Target, a bacterial protein of the uracil DNA glycosylase superfamily: MPTLSQIKNAIMADPQNRTFTERGIEPLFAAPTSARINIVGQAPGVKAEQTRLYWNDKSGDRLREWLGVDREIFYHSDLFAVIPMDFYYPGKGKSGDLPPRKGFAEKWHPHILADLPNIELTILIGHYAQKYYLPENTLNVTETVKIT

Starting antibody Fv, numbered sequentially along each chain: VH: DVQLQESGPSLVKPSQTLSLTCSVTGDSVSSMIWSWIRKFPGNRLEYMGFVDHYGIPSYNPSLKSRISITRDTSKNQYYLDLNSVTTEDTATYYCANFHLEYWGQGTLVTVSA VL: DIVLTQSPATLSVTPGNSVSLSCRASQSVITILHWYQQKSHESPRLLIKYASTLESGIPSRFSGSGSGTDFTLSINSVETEDFGMYFCQQGFAMPYTFGGGTKLEIK

Folding the sequences together gives this model.
Amino acid sequence: MPTLSQIKNAIMADPQNRTFTERGIEPLFAAPTSARINIVGQAPGVKAEQTRLYWNDKSGDRLREWLGVDREIFYHSDLFAVIPMDFYYPGKGKSGDLPPRKGFAEKWHPHILADLPNIELTILIGHYAQKYYLPENTLNVTETVKIT
Amino acid sequence: DVQLQESGPSLVKPSQTLSLTCSVTGDSVSSMIWSWIRKFPGNRLEYMGFVDHYGIPSYNPSLKSRISITRDTSKNQYYLDLNSVTTEDTATYYCANFHLEYWGQGTLVTVSA
Amino acid sequence: DIVLTQSPATLSVTPGNSVSLSCRASQSVITILHWYQQKSHESPRLLIKYASTLESGIPSRFSGSGSGTDFTLSINSVETEDFGMYFCQQGFAMPYTFGGGTKLEIK
């Protein structure tokens, strides 16, 4: 589908992401149309940014172990969509990584989700994903699982 | 083949709530994002909002306190409620998917005393 | 809100001639700009998505171009069935907005 590629290009061309694009940094997300499981995390960490691969760190090792899948299945089976609250590493703050940028998910998630008709399970990882997706408690997807 | 059809009253009195139903066939309401659009006399189109497959709505800020978009997955339907209508809400109302590829036939709603 | 200004408001053309319709956005919408046709008593029909991608089933005489703020819908060799209203729509920022339309009519 050309739609996902066009959305990725629009994200990279958005002035709000200009400094990332000028540094050669691409948005880290995955949305294969056949995906049945959507993983919504907070934002890529510094290692994910450096390696250009989402969940490519110790947190990702734990996630894959919990899911019962290896790296091949996680990255290449098209079973998973990975749609974090910010597709870019927001940088370091005083006591850890900065939070995902406000407004990023509201702007971009609808465009990504519109082409994911097969999602059966959504995994919300962390406070920001849960706050965004659970405040109305009217989720009508097949299943929603939250992880702190 | 996705098909959408609006239904509801064609006449609503001022200050009442305009309530419309979109019936979806050929796809599941729970698996996609669904929109409401209206066309005023004089050919002005307005995007009203959508509801995603998580049931989370997003609304045109101009309608913020008056609009509700909801769905019933067991009936494969989604709904528009527009509160406190005035004659300025007279329009043809359409349901459509998020990408606006599939549209209902539209239903004219007149707001008149 | 992002305002889309379409020009001209009305375009009169003899069948067989080619036309171009303009849509200008008040701020960049990158390429998230779509074109629709609406004939009398019908629902809008998607023609072009993402500025230049022809929707399946739309005749190849339709084409789109542009990015950022300036967009064009072109119709090569207009046919009698092409007369009606044409709207552009941006999907970049909520609220998504439509242009005011261009009426294409027979000269």

All structures and binding effects here are model predictions, so experiments might show otherwise.

Problem 1. Is the light-chain p.Phe92Tyr variant worse at binding than the starting design, our first reference?

Solution. No, it is predicted to be better and becomes the reference. In CDR-L3, Phe92 packs against the target's Asp14, Lys107 and Trp108. Tyrosine gives up Trp108 but hydrogen-bonds to both charged residues, which may explain the gain.

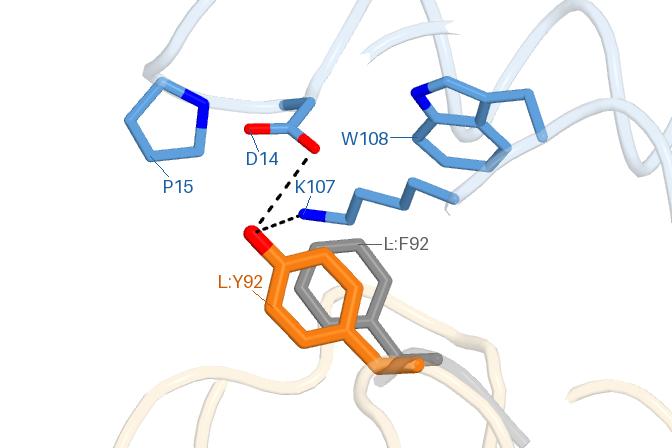
Light-chain p.Phe92Tyr (old side chain gray, new orange) near target Asp14, Lys107 and Trp108 (blue). These views use one predicted model apiece and draw its polar contacts as dashes; the description keeps to bonds found in a majority of the models.

Problem 2. Does pairing heavy-chain p.Phe50Asn with p.Phe98Tyr lose or gain affinity?

Solution. It loses predicted affinity, so the reference stays. Phe50 (CDR-H2) and Phe98 (CDR-H3) both rest on the target's Pro110, and Phe98 also covers His111 and Ala114. The variant docks differently: Asn50 meets target Pro15, while Tyr98 hydrogen-bonds to Asp14 and Lys107. Either swap could be responsible.

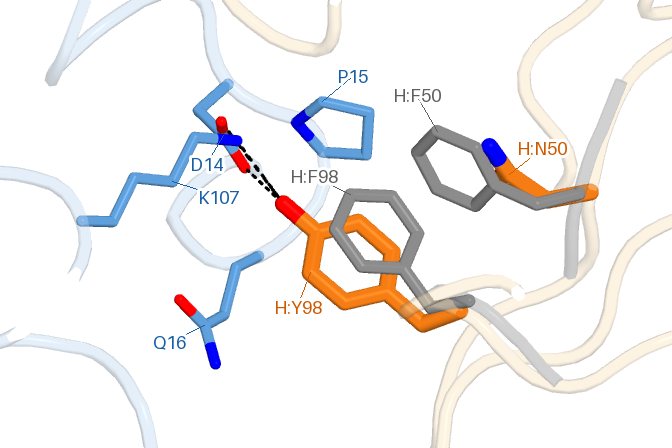
Heavy-chain p.Phe50Asn and p.Phe98Tyr near target Asp14, Pro15 and Lys107, with the old binder overlaid on the new pose.

Problem 3. Evaluate the effect of heavy-chain p.Ser30Arg on affinity.

Solution. No clear effect is predicted, and the swap is dropped. Neither side chain at this CDR-H1 position makes steady contact with the target.

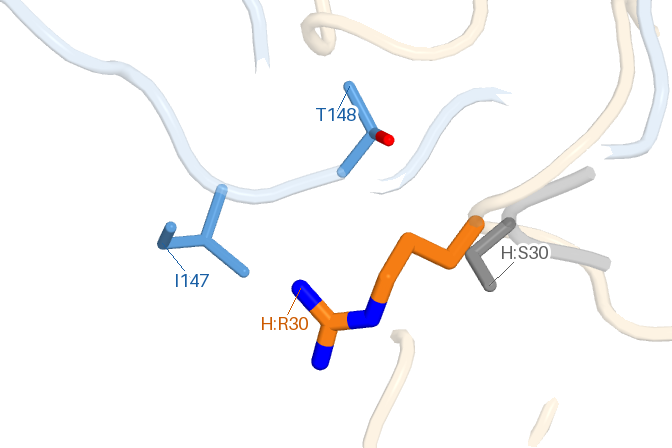
Heavy-chain p.Ser30Arg with target Ile147 and Thr148.

Problem 4. Does light-chain p.Gly91Ser damage the interface?

Solution. No, it is expected to benefit binding and joins the reference. This CDR-L3 residue keeps its backbone hydrogen bond to the target's His111, and light-chain Tyr50 now packs against and hydrogen-bonds to that histidine too. Serine, being less flexible than glycine, may steady the loop.

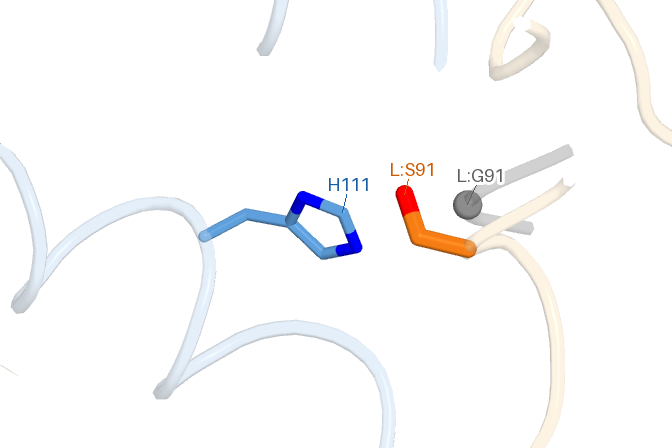
Light-chain p.Gly91Ser beside target His111.

Problem 5. In which direction, if any, does light-chain p.Ile32Arg move binding?

Solution. Sharply downward in the prediction, so the reference stays. Ile32 in CDR-L1 lies against the target's Ala10 and Trp108, whereas the arginine variant has no reliable pose. A long, charged side chain probably fits this nonpolar patch poorly.

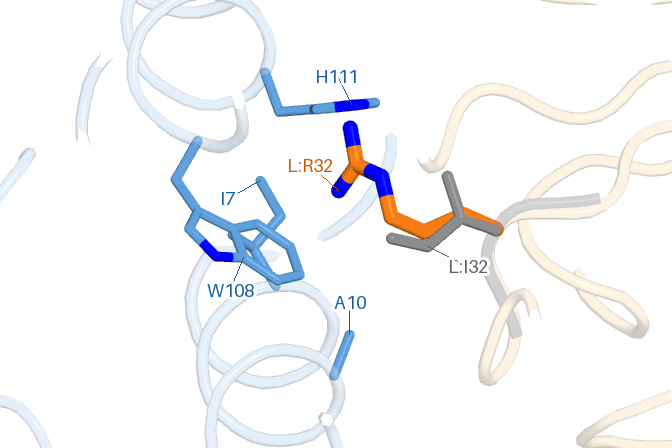
Light-chain p.Ile32Arg overlaid on the earlier pose, near target Ala10, Trp108 and His111.

Problem 6. What is heavy-chain p.Glu101Asn likely to do to binding?

Solution. Little or nothing is predicted, and the swap is dropped. Neither residue at this CDR-H3 position steadily touches the target. Light-chain Tyr50 stops packing on target His111 without evident cost.

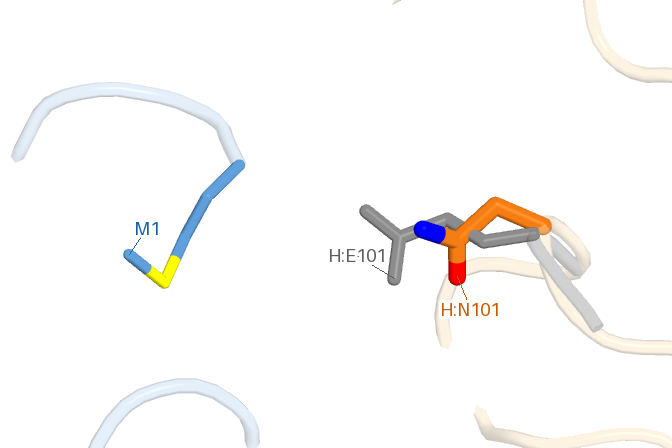
Heavy-chain p.Glu101Asn with target Met1.

Problem 7. Is a variant with heavy-chain p.Tyr54Pro and light-chain p.Ile32Leu worse at binding than the reference?

Solution. No, their modelled binding is comparable, and the reference stays. In CDR-H2, Tyr54 hydrogen-bonds to the target's Thr122 and packs against it, Tyr133 and Val141; proline keeps only Tyr133. Leu32 retains target Trp108 but not Ala10, and light-chain Tyr50 lets go of His111. These contacts appear dispensable, although one swap could mask the other.

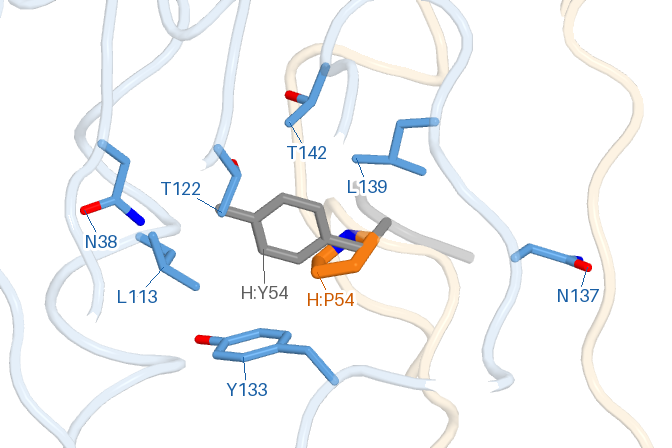
Heavy-chain p.Tyr54Pro near target Thr122 and Tyr133.

Problem 8. Does light-chain p.Tyr96Lys lose or gain affinity?

Solution. It loses computed affinity and is dropped. Tyr96 in CDR-L3 only grazes the target's His111, and lysine makes no lasting contact. Light-chain Ile30 also loses target Asp14, and light-chain Tyr50 loses His111. The ring may support neighboring loops, but the contacts leave the cause uncertain.

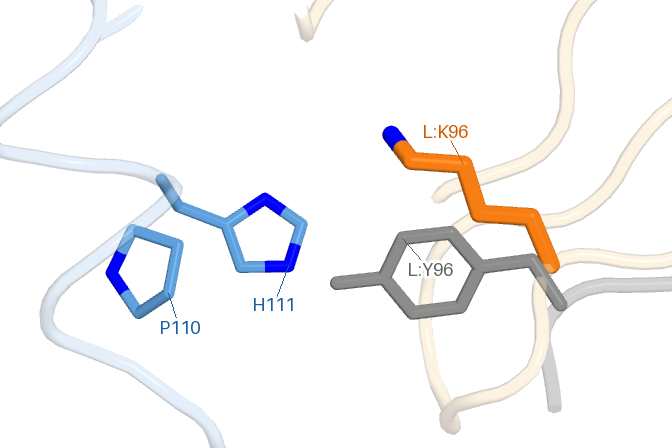
Light-chain p.Tyr96Lys near target Pro110 and His111.

Problem 9. Evaluate the effect of heavy-chain p.Ile33Pro together with light-chain p.Tyr96Glu.

Solution. Predicted affinity falls steeply, so the reference stays. Ile33 in CDR-H1 touches the target's Pro110 and Ala114, while proline reaches only Ala114. Glu96, like lysine before it, has no steady target contact. Thinner packing and a charge replacing the ring could both contribute.

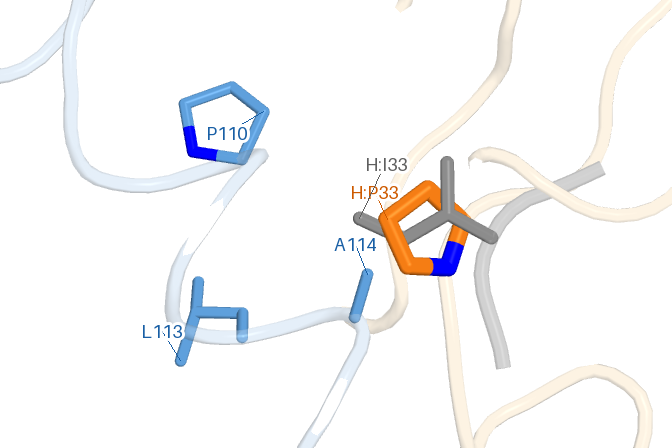
Heavy-chain p.Ile33Pro near target Pro110, Leu113 and Ala114.

Problem 10. Does heavy-chain p.Phe98Asn with light-chain p.Lys49Asp damage the interface?

Solution. Yes, predicted binding suffers badly, and both swaps are dropped. No trustworthy pose emerges. Small, polar asparagine replaces the ring covering target Pro110, His111 and Ala114, a plausible cause. Framework Lys49 has no steady target contact, but its charge reversal may also matter.

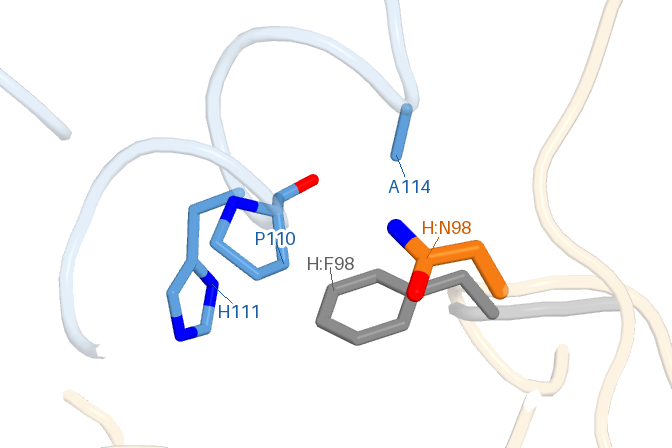
Heavy-chain p.Phe98Asn overlaid on the earlier pose, near target Pro110, His111 and Ala114.

Problem 11. In which direction, if any, does heavy-chain p.Phe98Ser with light-chain p.Tyr92Glu move binding?

Solution. Far downward in the model, so the reference stays. The pose shifts, and Ser98 keeps only the target's Ala114. Glu92 forms a salt bridge with target Lys107 but sits close to the like-charged Asp14. Lost packing and repulsion are both possible causes.

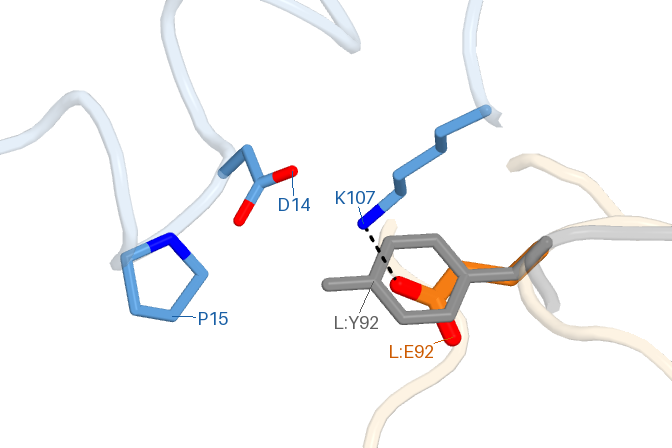
Light-chain p.Tyr92Glu near target Asp14 and Lys107.

Problem 12. What is heavy-chain p.Ile56Lys with light-chain p.Tyr92Phe likely to do to binding?

Solution. The pair is predicted to enhance it and forms the new reference. In CDR-H2, Ile56 rests on the target's Tyr133; lysine instead packs on Tyr132 and hydrogen-bonds to its backbone. The restored Phe92 trades its hydrogen bonds for contact with target Trp108. Because trial 1 favored tyrosine, lysine may be the helpful swap, but this trial cannot separate them.

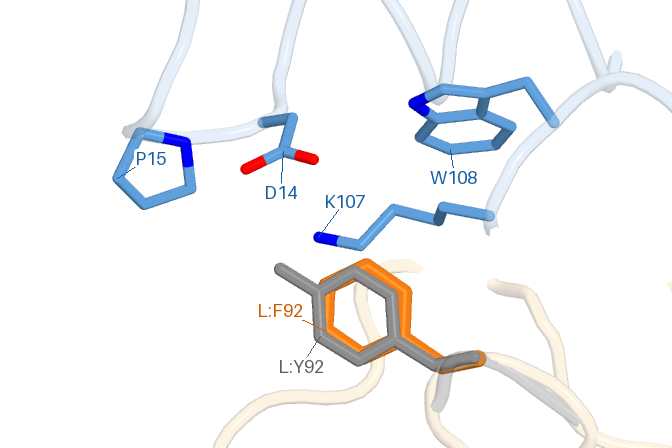
Light-chain p.Tyr92Phe near target Asp14, Lys107 and Trp108.

Problem 13. Is a variant with heavy-chain p.Ile33Leu and light-chain p.Ile32Leu worse at binding than the reference?

Solution. No, they are predicted to be comparable, and the reference stays. Both leucines keep the existing contacts, with Leu33 adding target Leu113 and Leu32 adding Trp108. Light-chain Tyr50, meanwhile, loses hydrogen bonds to target Gln6 and His111. Similar nonpolar shapes seem to serve equally well.

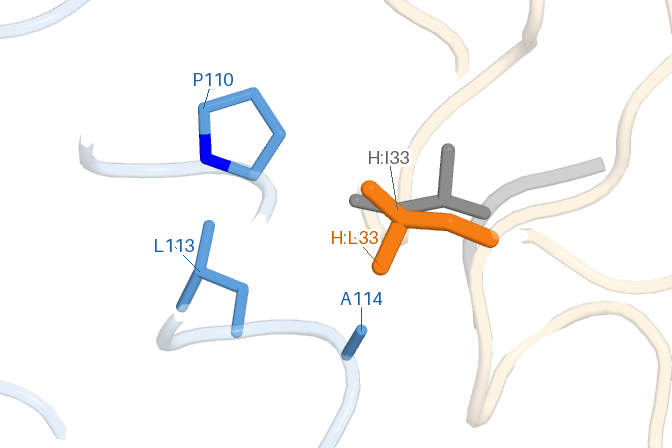
Heavy-chain p.Ile33Leu near target Pro110, Leu113 and Ala114.

Problem 14. Does heavy-chain p.Phe98Val lose or gain affinity?

Solution. It loses much of its predicted affinity and is dropped. Where phenylalanine spans the target's Pro110, His111 and Ala114, valine merely brushes Ala114, and heavy-chain Met32 loses target Pro117. This lone swap suggests that being nonpolar is not enough: the site needs the ring's breadth.

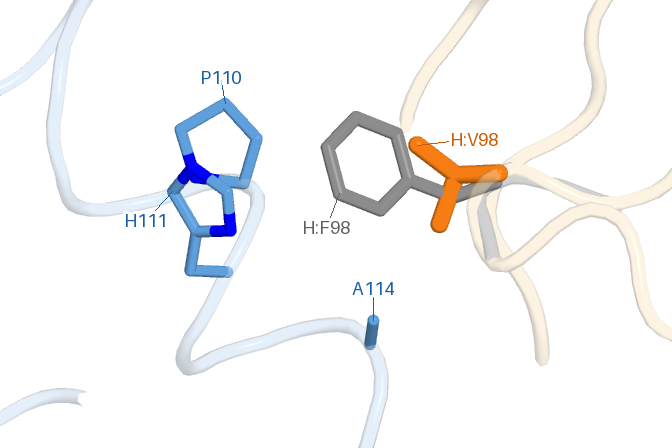
Heavy-chain p.Phe98Val near target Pro110, His111 and Ala114.

The best design comes from trial 12. It differs from the start only by light-chain p.Gly91Ser and heavy-chain p.Ile56Lys, and is predicted to bind far better, with a confidently modelled interface.

Final sequence: VH: DVQLQESGPSLVKPSQTLSLTCSVTGDSVSSMIWSWIRKFPGNRLEYMGFVDHYGKPSYNPSLKSRISITRDTSKNQYYLDLNSVTTEDTATYYCANFHLEYWGQGTLVTVSA VL: DIVLTQSPATLSVTPGNSVSLSCRASQSVITILHWYQQKSHESPRLLIKYASTLESGIPSRFSGSGSGTDFTLSINSVETEDFGMYFCQQSFAMPYTFGGGTKLEIK

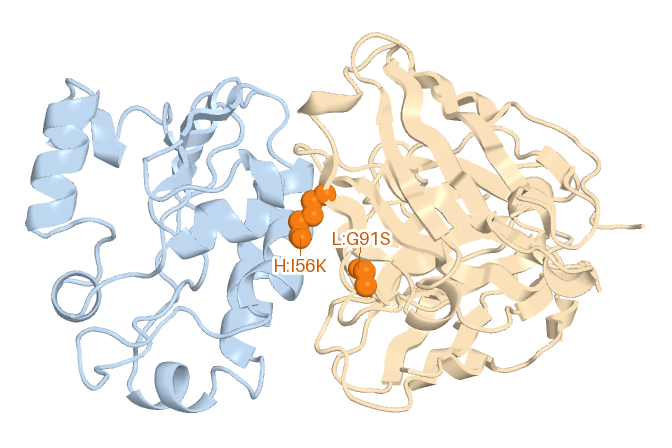
The final complex, target pale blue and binder pale orange, with changed side chains as orange spheres.

The predictions favor nonpolar cover for the target's helical Pro110, His111 and Ala114, centered on heavy-chain Phe98 and flanked by heavy-chain Phe50 and isoleucine or leucine at 33. On the light chain, they favor isoleucine or leucine at 32 near target Ala10 and Trp108, serine at 91 beside His111, an aromatic ring at 92 facing Asp14 and Lys107, and tyrosine at 96. Heavy-chain Lys56, reaching the backbone of target Tyr132, belongs to the best combination.

The predictions argue against shrinking heavy-chain Phe98, or placing arginine at light-chain 32 or lysine at light-chain 96. Heavy-chain Pro33 and glutamate at light-chain 92 or 96 are also suspect, though each appears only alongside another swap.